# A nanobody at the surface of peptidyl-tRNA hydrolase

The starting design is a 123-residue nanobody (VHH) whose three CDR loops rest on a strand and the neighbouring helices of a eukaryotic peptidyl-tRNA hydrolase. All structures here, and all gains or losses in binding, are computed rather than measured.

Target: MQENTIVQYILINKEILDKKWPLGSIIAQACHACIAVIAENIDDQIVKEYISAEKINNMHKIILKVDDSNELKKLSSVLDKESLKYKIWIEYPENVLSAVAIKPYYKDTVKDYFKKYQLLRKL

Starting design: EVQLVESGGGLVQPGGSLTLSCAASGFTVSLAYTAWYRQAPGKKRELVAGINIFGNTKYMDSVKGRFTISRDNAKNSVYLQMNSLRAEDTAVYYCATNLGGSSSLGNPFIDLWGQGTLVTVSS

Predicted structure:
């Protein structure tokens, strides 16, 4: 059965958790990345549906962690090969790759790319 | 303030070579997506080549094997080596960047444009 759920994947770089960034700063990274990828792809039909009046109260997100910048690089290469849209957030002045947000997609079309990453369960 | 300064444009014969340079200031080029676009008179601006923060590259089909994008982190610069030039390559070439992080290599959002440098290929 095909799920019709649109989801946005967000991955937090575990490096900012390991550096013990303040909780508000960690949350802000996810916010930056997800807003930026939506804004950069605002004309995309799946994005329009995701933020539509019909679906705005049901914007599903899956928040995962990625171990380090090397694993983020590997993910980026896979996403580029598959022509998937994403935004890596770089936090200044630290110059840290803090988060990556994927453009909203139908979950069943993208979920296999992300199944190796663990849910972000605690900060 | 952030800037892109292009150089290296000029008049060249068909079959010739030219190197375009894009010097970045106010940001670190290895932490941004950078690309060359071109625009011929009466045509839409088109992506020629891009390089992301990880060094992955993409080229438009008509320039593959003839053009090479590269980045010199020590000089904070991006280059476009153009070989086997053709009349169809005549255009204004623009250096462009996405400052807020890496986006996917295909059709990225651009935050900052250079002024452009003219390349004329004529016999």
């Amino acid at each position: 059965m095909q799920e019709n759920t649109i989801v946005q994947y967000i991955l937090i770089n575990k490096e900012i958790l390991d550096k013990k960034w303040p909780l508000g700063s960690i949350i802000a990274q996810a916010c930056h990345a997800c807003i930026a990828v939506i804004a950069e792809n605002i004309d995309d039909q799946i994005v329009k549906e995701y933020i539509s009046a019909e679906k705005i109260n049901n914007m599903h997100k899956i928040i995962l962690k990625v171990d380090d910048s090397n694993e983020l690089k590997k993910l980026s290469s896979v996403l580029d090969k598959e022509s998937l849209k994403y935004k890596i957030w770089i936090e200044y002045p630290e110059n840290v790759l803090s988060a990556v947000a994927i453009k909203p997609y139908y979950k069943d079309t993208v979920k296999d790319y992300f199944k190796k990453y663990q849910l972000l369960r605690k900060l | 303030e952030v800037q892109l300064v292009e150089s290296g444009g000029g008049l060249v014969q068909p079959g010739g070579s030219l190197t375009l340079s894009c010097a970045a200031s106010g940001f670190t080029v290895s932490l941004a997506y950078t690309a060359w676009y071109r625009q011929a008179p009466g045509k839409k601006r088109e992506l020629v080549a891009g390089i992301n923060i990880f060094g992955n590259t993409k080229y438009m089909d008509s320039v593959k094997g003839r053009f090479t994008i590269s980045r010199d982190n020590a000089k904070n610069s991006v280059y476009l080596q153009m070989n086997s030039l053709r009349a169809e390559d005549t255009a204004v070439y623009y250096c462009a960047t996405n400052l807020g992080g890496s986006s996917s290599l295909g059709n990225p959002f651009i935050d900052l444009w250079g002024q452009g440098t003219l390349v004329t290929v004529s016999s």

Numbering is sequential along each chain and follows no antibody scheme. In CDR1, L31 lies against target I90 and N95. In CDR2, I53 and F54 cover a hydrophobic patch around target I88 and L97, while N52 and N56 hydrogen-bond to target D80 and S77, respectively. CDR3 follows target K85 to I88, and its N98 and F109 reach target E40. Each design is made from the best one so far, called the template.

## The target strand and the helix beside it

Q: Binder N52 hydrogen-bonds to target D80, S103 grazes target E40 and Y86, S104 rests on target K85 and Y86, and the G106 backbone bonds to target K85. Does N52→Q + S103→T + S104→Y + G106→D leave binding intact?

A: Yes, and it improves predicted binding, so this design becomes the template. Q52 keeps the bond to target D80, T103 gains one to target Y86, and Y104 lies against target S83 and K85. D106 makes no lasting contact.

The backbone pairing with target I88 moves from binder S102 to G101, the L99 backbone gains a bond to target K87, and I53 loses its packing against target I90 and L97. CDR3 may fit the strand better this way, but no single mutation can be credited.

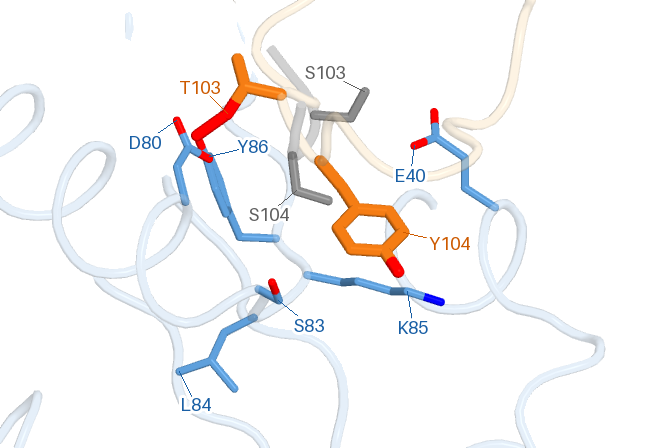
S104→Y and S103→T, with old side chains in gray, new ones in orange, and target E40, D80 and S83 to Y86 in blue. Throughout, dashed lines are the polar contacts of just the one model drawn; the description keeps to bonds found in a majority of the models.

Q: Binder G101 now pairs backbone to backbone with target I88. Would the G101→E variant be preferred over the template?

A: No, the template is predicted to bind far better. The variant cannot be placed reliably on the target, so its contacts are unknown. A backbone this close to the strand probably leaves little room for a side chain, and the like charge of target E40 may add to the cost.

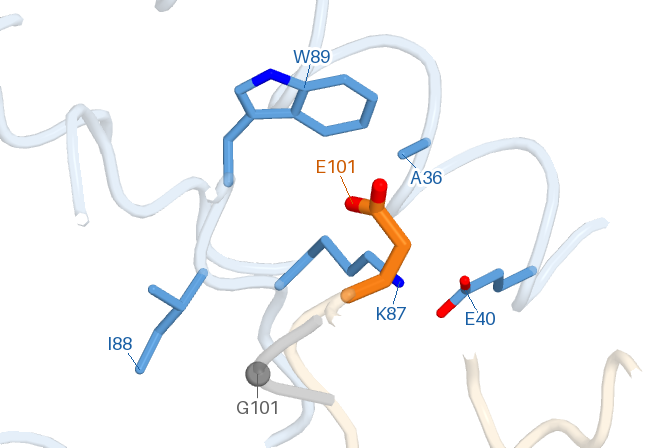
G101→E laid onto the template's pose, with target A36, E40, K87, I88 and W89.

Q: Binder Q52 hydrogen-bonds to target D80, and T103 to target Y86. Would you expect Q52→L + T103→S to help the nanobody engage?

A: No, it is predicted to hinder engagement severely, and no dependable binding arrangement emerges. Leucine's side chain cannot hydrogen-bond to a carboxylate, whereas serine merely restores the starting residue at 103. That makes Q52→L the likelier cause, though the two are not tested separately.

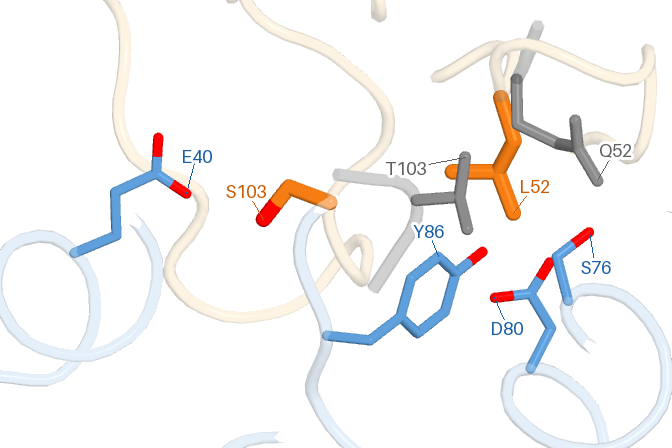
Q52→L and T103→S, with target E40, S76, D80 and Y86.

Q: Binder F54 nestles among target L72, K73, S76, I88 and L97, while G101, S102 and T103 bond to target I88, E40 and Y86, respectively. How would you describe the impact of F54→E + G101→I + S102→W + T103→R?

A: Strongly negative, by prediction, with the nanobody's position left uncertain. Glutamate would put a charge in a largely hydrophobic patch, and three larger side chains could crowd the strand. Any of these could be responsible.

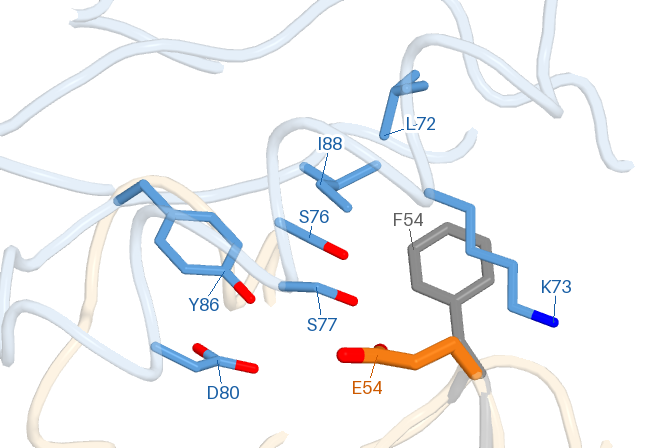
F54→E laid onto the template's pose, with target L72, K73, S76, S77, D80, Y86 and I88.

## CDR3 and its polar neighbours

Q: Binder N98 hydrogen-bonds to both E40 and K87 of the target. Does N98→M leave binding intact?

A: No, it greatly impairs predicted binding, and the modelled complex is unreliable. Asparagine's amide can donate a hydrogen bond to glutamate and accept one from lysine. Methionine is longer and largely nonpolar, so it probably cannot bridge the pair.

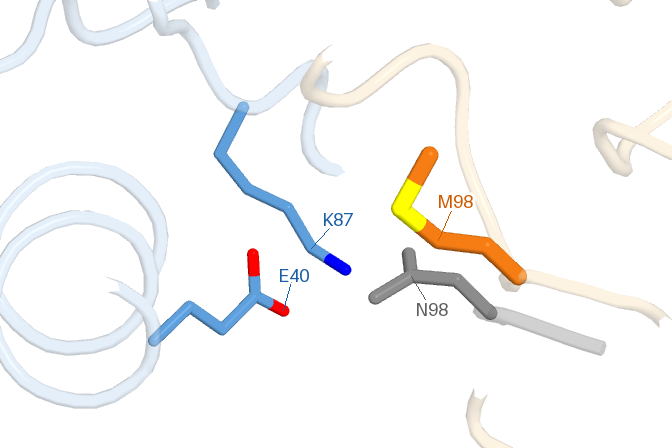
N98→M, with target E40 and K87.

Q: Following the N98 bridge, the binder's L99 backbone bonds to target K87, G101 pairs with target I88, and S102 bonds to target E40. Would N98→L + L99→I + G101→H + S102→D be preferred over the template?

A: No, computed binding is far worse, with no clear placement. Leucine removes the bridging amide, histidine adds bulk beside the strand, and aspartate may repel target E40. Their shares of the loss cannot be separated.

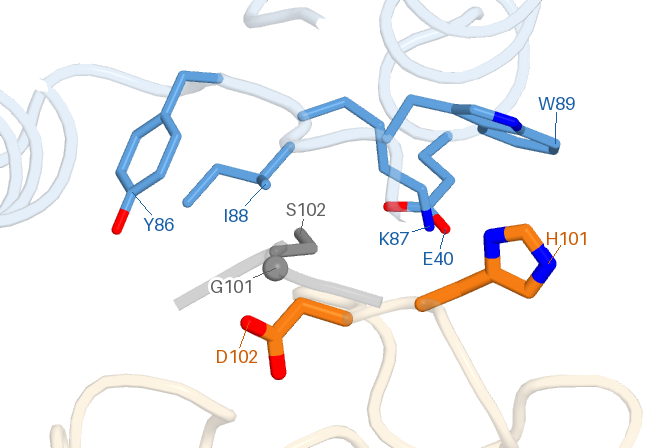
G101→H and S102→D, with target E40 and Y86 to W89.

Q: Binder G101 pairs with target I88, and Y104 leans on target S83 and K85. Would you expect G101→L + Y104→F to help?

A: No, it is expected to hinder engagement greatly, and the new contacts are unresolved. Phenylalanine keeps the ring and loses only a hydroxyl. Leucine in place of glycine is the more drastic change and the likelier problem, although the hydroxyl could matter too.

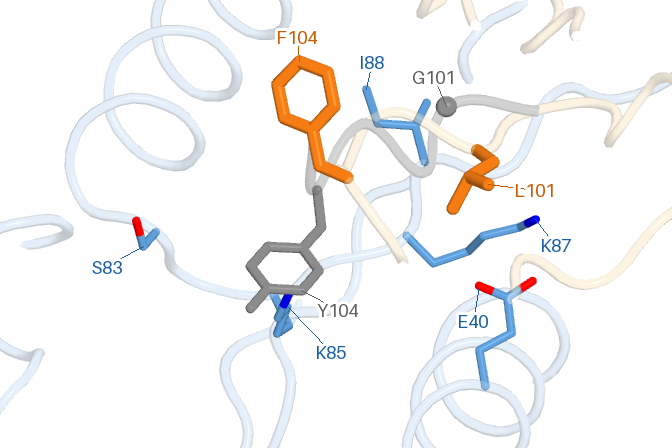
G101→L and Y104→F, with target E40, S83, K85, K87 and I88.

Q: Binder G100 brushes target K87, I88 and I90, next to the bond between G101 and target I88. What is the impact of G100→W + G101→V?

A: Very negative in the prediction, which yields no convincing complex. Consecutive glycines let a loop turn tightly and approach a surface closely. A large indole followed by a branched valine would plausibly prevent both.

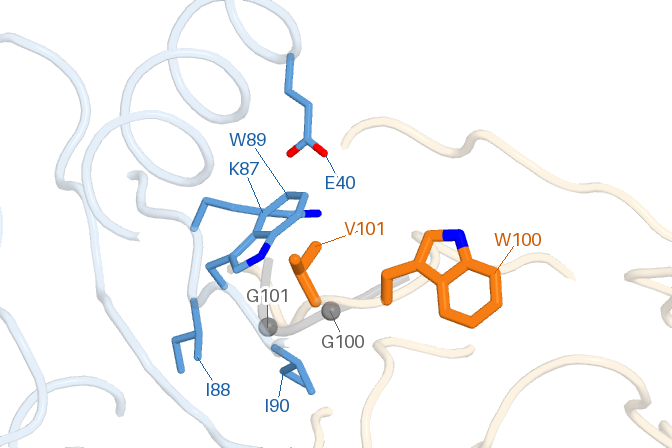
G100→W and G101→V laid onto the template's pose, with target E40 and K87 to I90.

Q: Binder N56 makes only light contact with target S77 and D80, while Y104 rests on target S83 and K85. Does N56→H + Y104→R leave binding intact?

A: No, predicted binding falls sharply, and the nanobody's orientation is in doubt. Arginine would replace an aromatic ring with a positive charge beside target K85, and histidine may fit the helix less well than a small amide. Either or both could contribute.

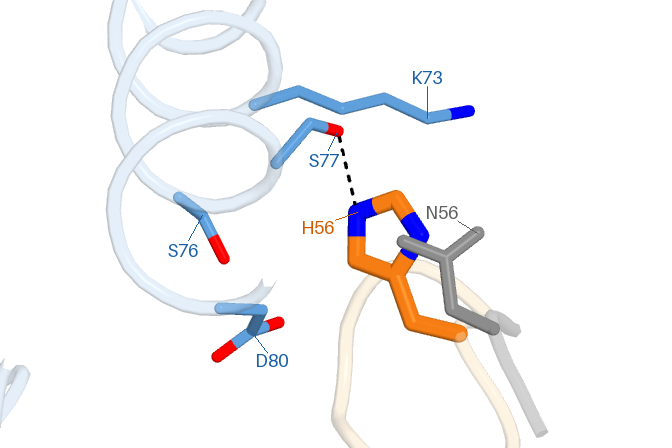
N56→H, with target K73, S76, S77 and D80.

Q: Binder G100 skims target K87, I88 and I90, and T103 bonds to target Y86. Would G100→Y + T103→R be preferred over the template?

A: No, the template is predicted to bind much better. There are no trustworthy contacts to inspect, but both mutations enlarge residues near the strand. Crowding is plausible, as is repulsion between the arginine and target K87.

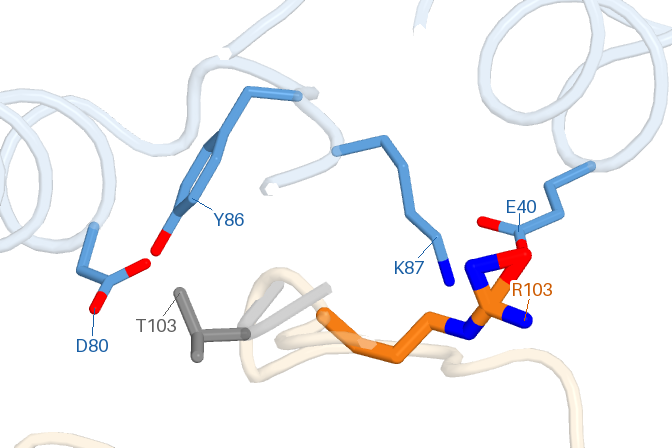
T103→R, with target E40, D80, Y86 and K87.

Q: Binder G101 holds target I88 through its backbone. Would you expect G101→I alone to help?

A: No, it is predicted to hinder engagement badly, leaving no well-defined binding mode. A hydrophobic side chain thus fails here just as a charged one does, which points to size or backbone shape more than charge.

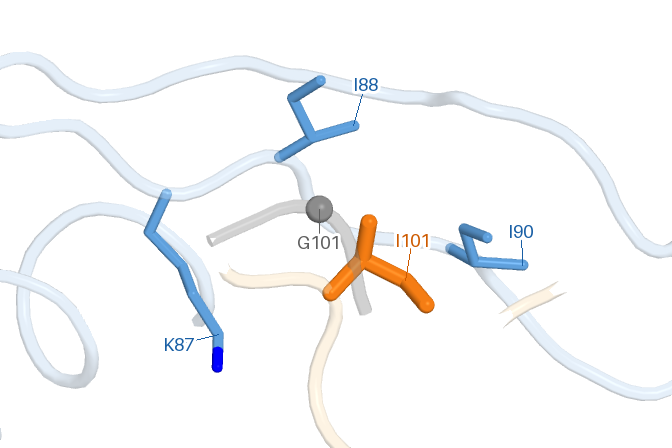
G101→I, with target K87, I88 and I90.

Q: Binder F109 lies against target E40. How would you describe the impact of F109→V?

A: Strongly negative for computed binding, and the placement becomes unreliable. Valine is probably too short to cover the glutamate side chain as the ring does. The ring may also support the shape of CDR3.

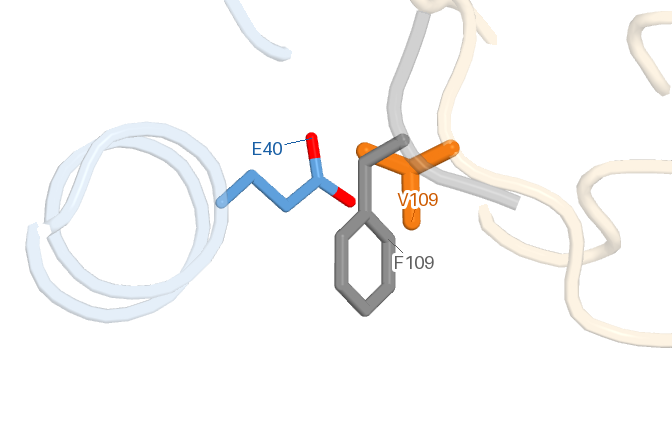
F109→V, with target E40.

Q: Binder G101 pairs with the backbone of target I88. Does G101→N leave binding intact?

A: No, it impairs predicted binding, though less than glutamate or isoleucine does. Its contacts are again uncertain. Asparagine adopts glycine-like backbone angles more readily than most residues, which may explain the milder loss. The template keeps its glycine.

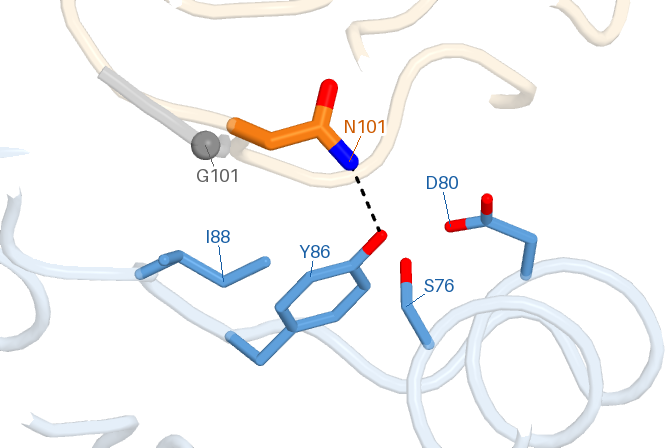
G101→N, with target S76, D80, Y86 and I88.

## Around target I88 and the hydrophobic patch

Q: Binder L99 bonds to target K87 through its backbone. Would the L99→W variant be preferred over the template?

A: Yes, it is predicted to bind better and becomes the template. W99 itself has no persistent contact with the target. Elsewhere, binder L31 gains contact with target Y92, I53 regains target L97, and the pairing with target I88 returns from G101 to S102. Tryptophan may act indirectly by reshaping the loop, but the contacts do not show how.

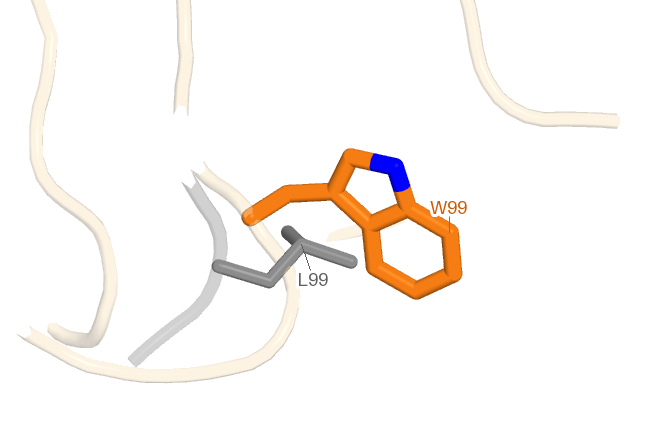
L99→W, with no target residue close enough to be drawn.

Q: Binder S102 now sits against target I88 and pairs with its backbone. Would you expect S102→L to help?

A: No, predicted engagement is far poorer, with no settled position on the target. Leucine might seem a good partner for isoleucine, but backbone pairing needs a close approach, which the larger side chain probably obstructs.

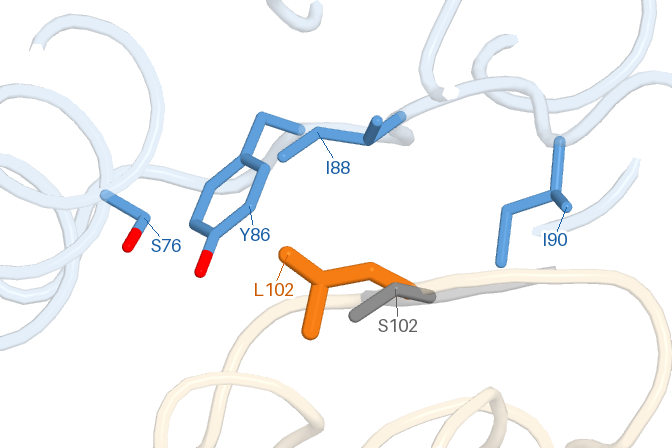
S102→L, with target S76, Y86, I88 and I90.

Q: Binder I53 touches target L97, while D111 has no stable target contact. What is the impact of I53→Y + D111→P?

A: Positive for predicted binding, and both mutations are carried forward. Y53 covers target I90 as well as L97, while P111 still has no stable contact. Binder N107 gains a hydrogen bond to target E40, and L105 loses a backbone bond to target D80. The ring may fill the hydrophobic patch better and proline may stiffen the base of CDR3, but neither effect is isolated.

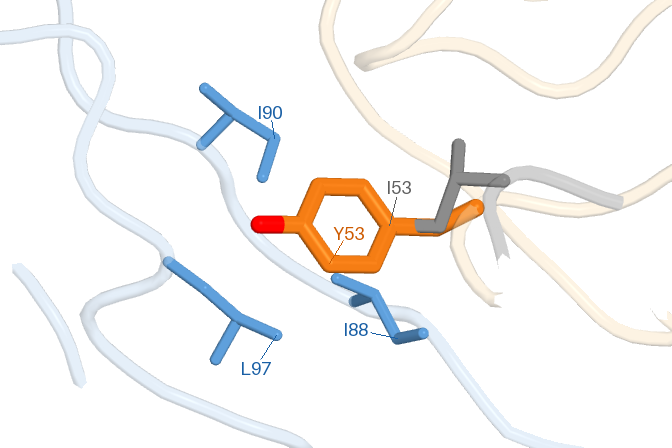
I53→Y, with target I88, I90 and L97.

## The whole interface

The best design carries N52→Q + I53→Y + L99→W + S103→T + S104→Y + G106→D + D111→P and is predicted to bind far better than the starting one.

Final design: EVQLVESGGGLVQPGGSLTLSCAASGFTVSLAYTAWYRQAPGKKRELVAGIQYFGNTKYMDSVKGRFTISRDNAKNSVYLQMNSLRAEDTAVYYCATNWGGSTYLDNPFIPLWGQGTLVTVSS

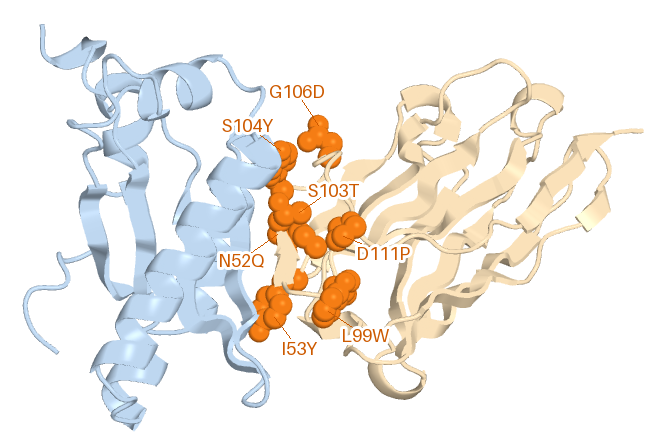
The final complex, with the target in pale blue, the binder in pale orange, and side chains that differ from the start as orange spheres.

The predictions favor a CDR3 that runs close along the target strand, with small residues at binder positions 100 to 102. S102 pairs with the backbone of target I88, and T103 bonds to the backbone of target Y86. The evidence for staying small is firmest at G101, while G100 is changed only alongside other residues.

They also favor hydrophobic and aromatic cover on either side. Binder L31, Y53 and F54 spread over the surface formed by target L72, I88, I90, Y92 and L97. Binder Y104 lies against target N41, K85 and Y86, L105 against target D80, and F109 against target E40. Tryptophan is preferred to leucine at binder position 99, apparently for an indirect reason.

Neutral amides suit the target's polar sites. Binder Q52 and N56 both bond to target D80, N98 bridges target E40 and K87, and N107 also bonds to target E40.

The predictions argue most directly against replacing binder G101, adding bulk at S102, removing the N98 amide or shrinking F109. Less certainly, since these occur only in combinations, they disfavor leucine at binder position 52, glutamate at 54, and arginine at 103 or 104 near the target's lysines.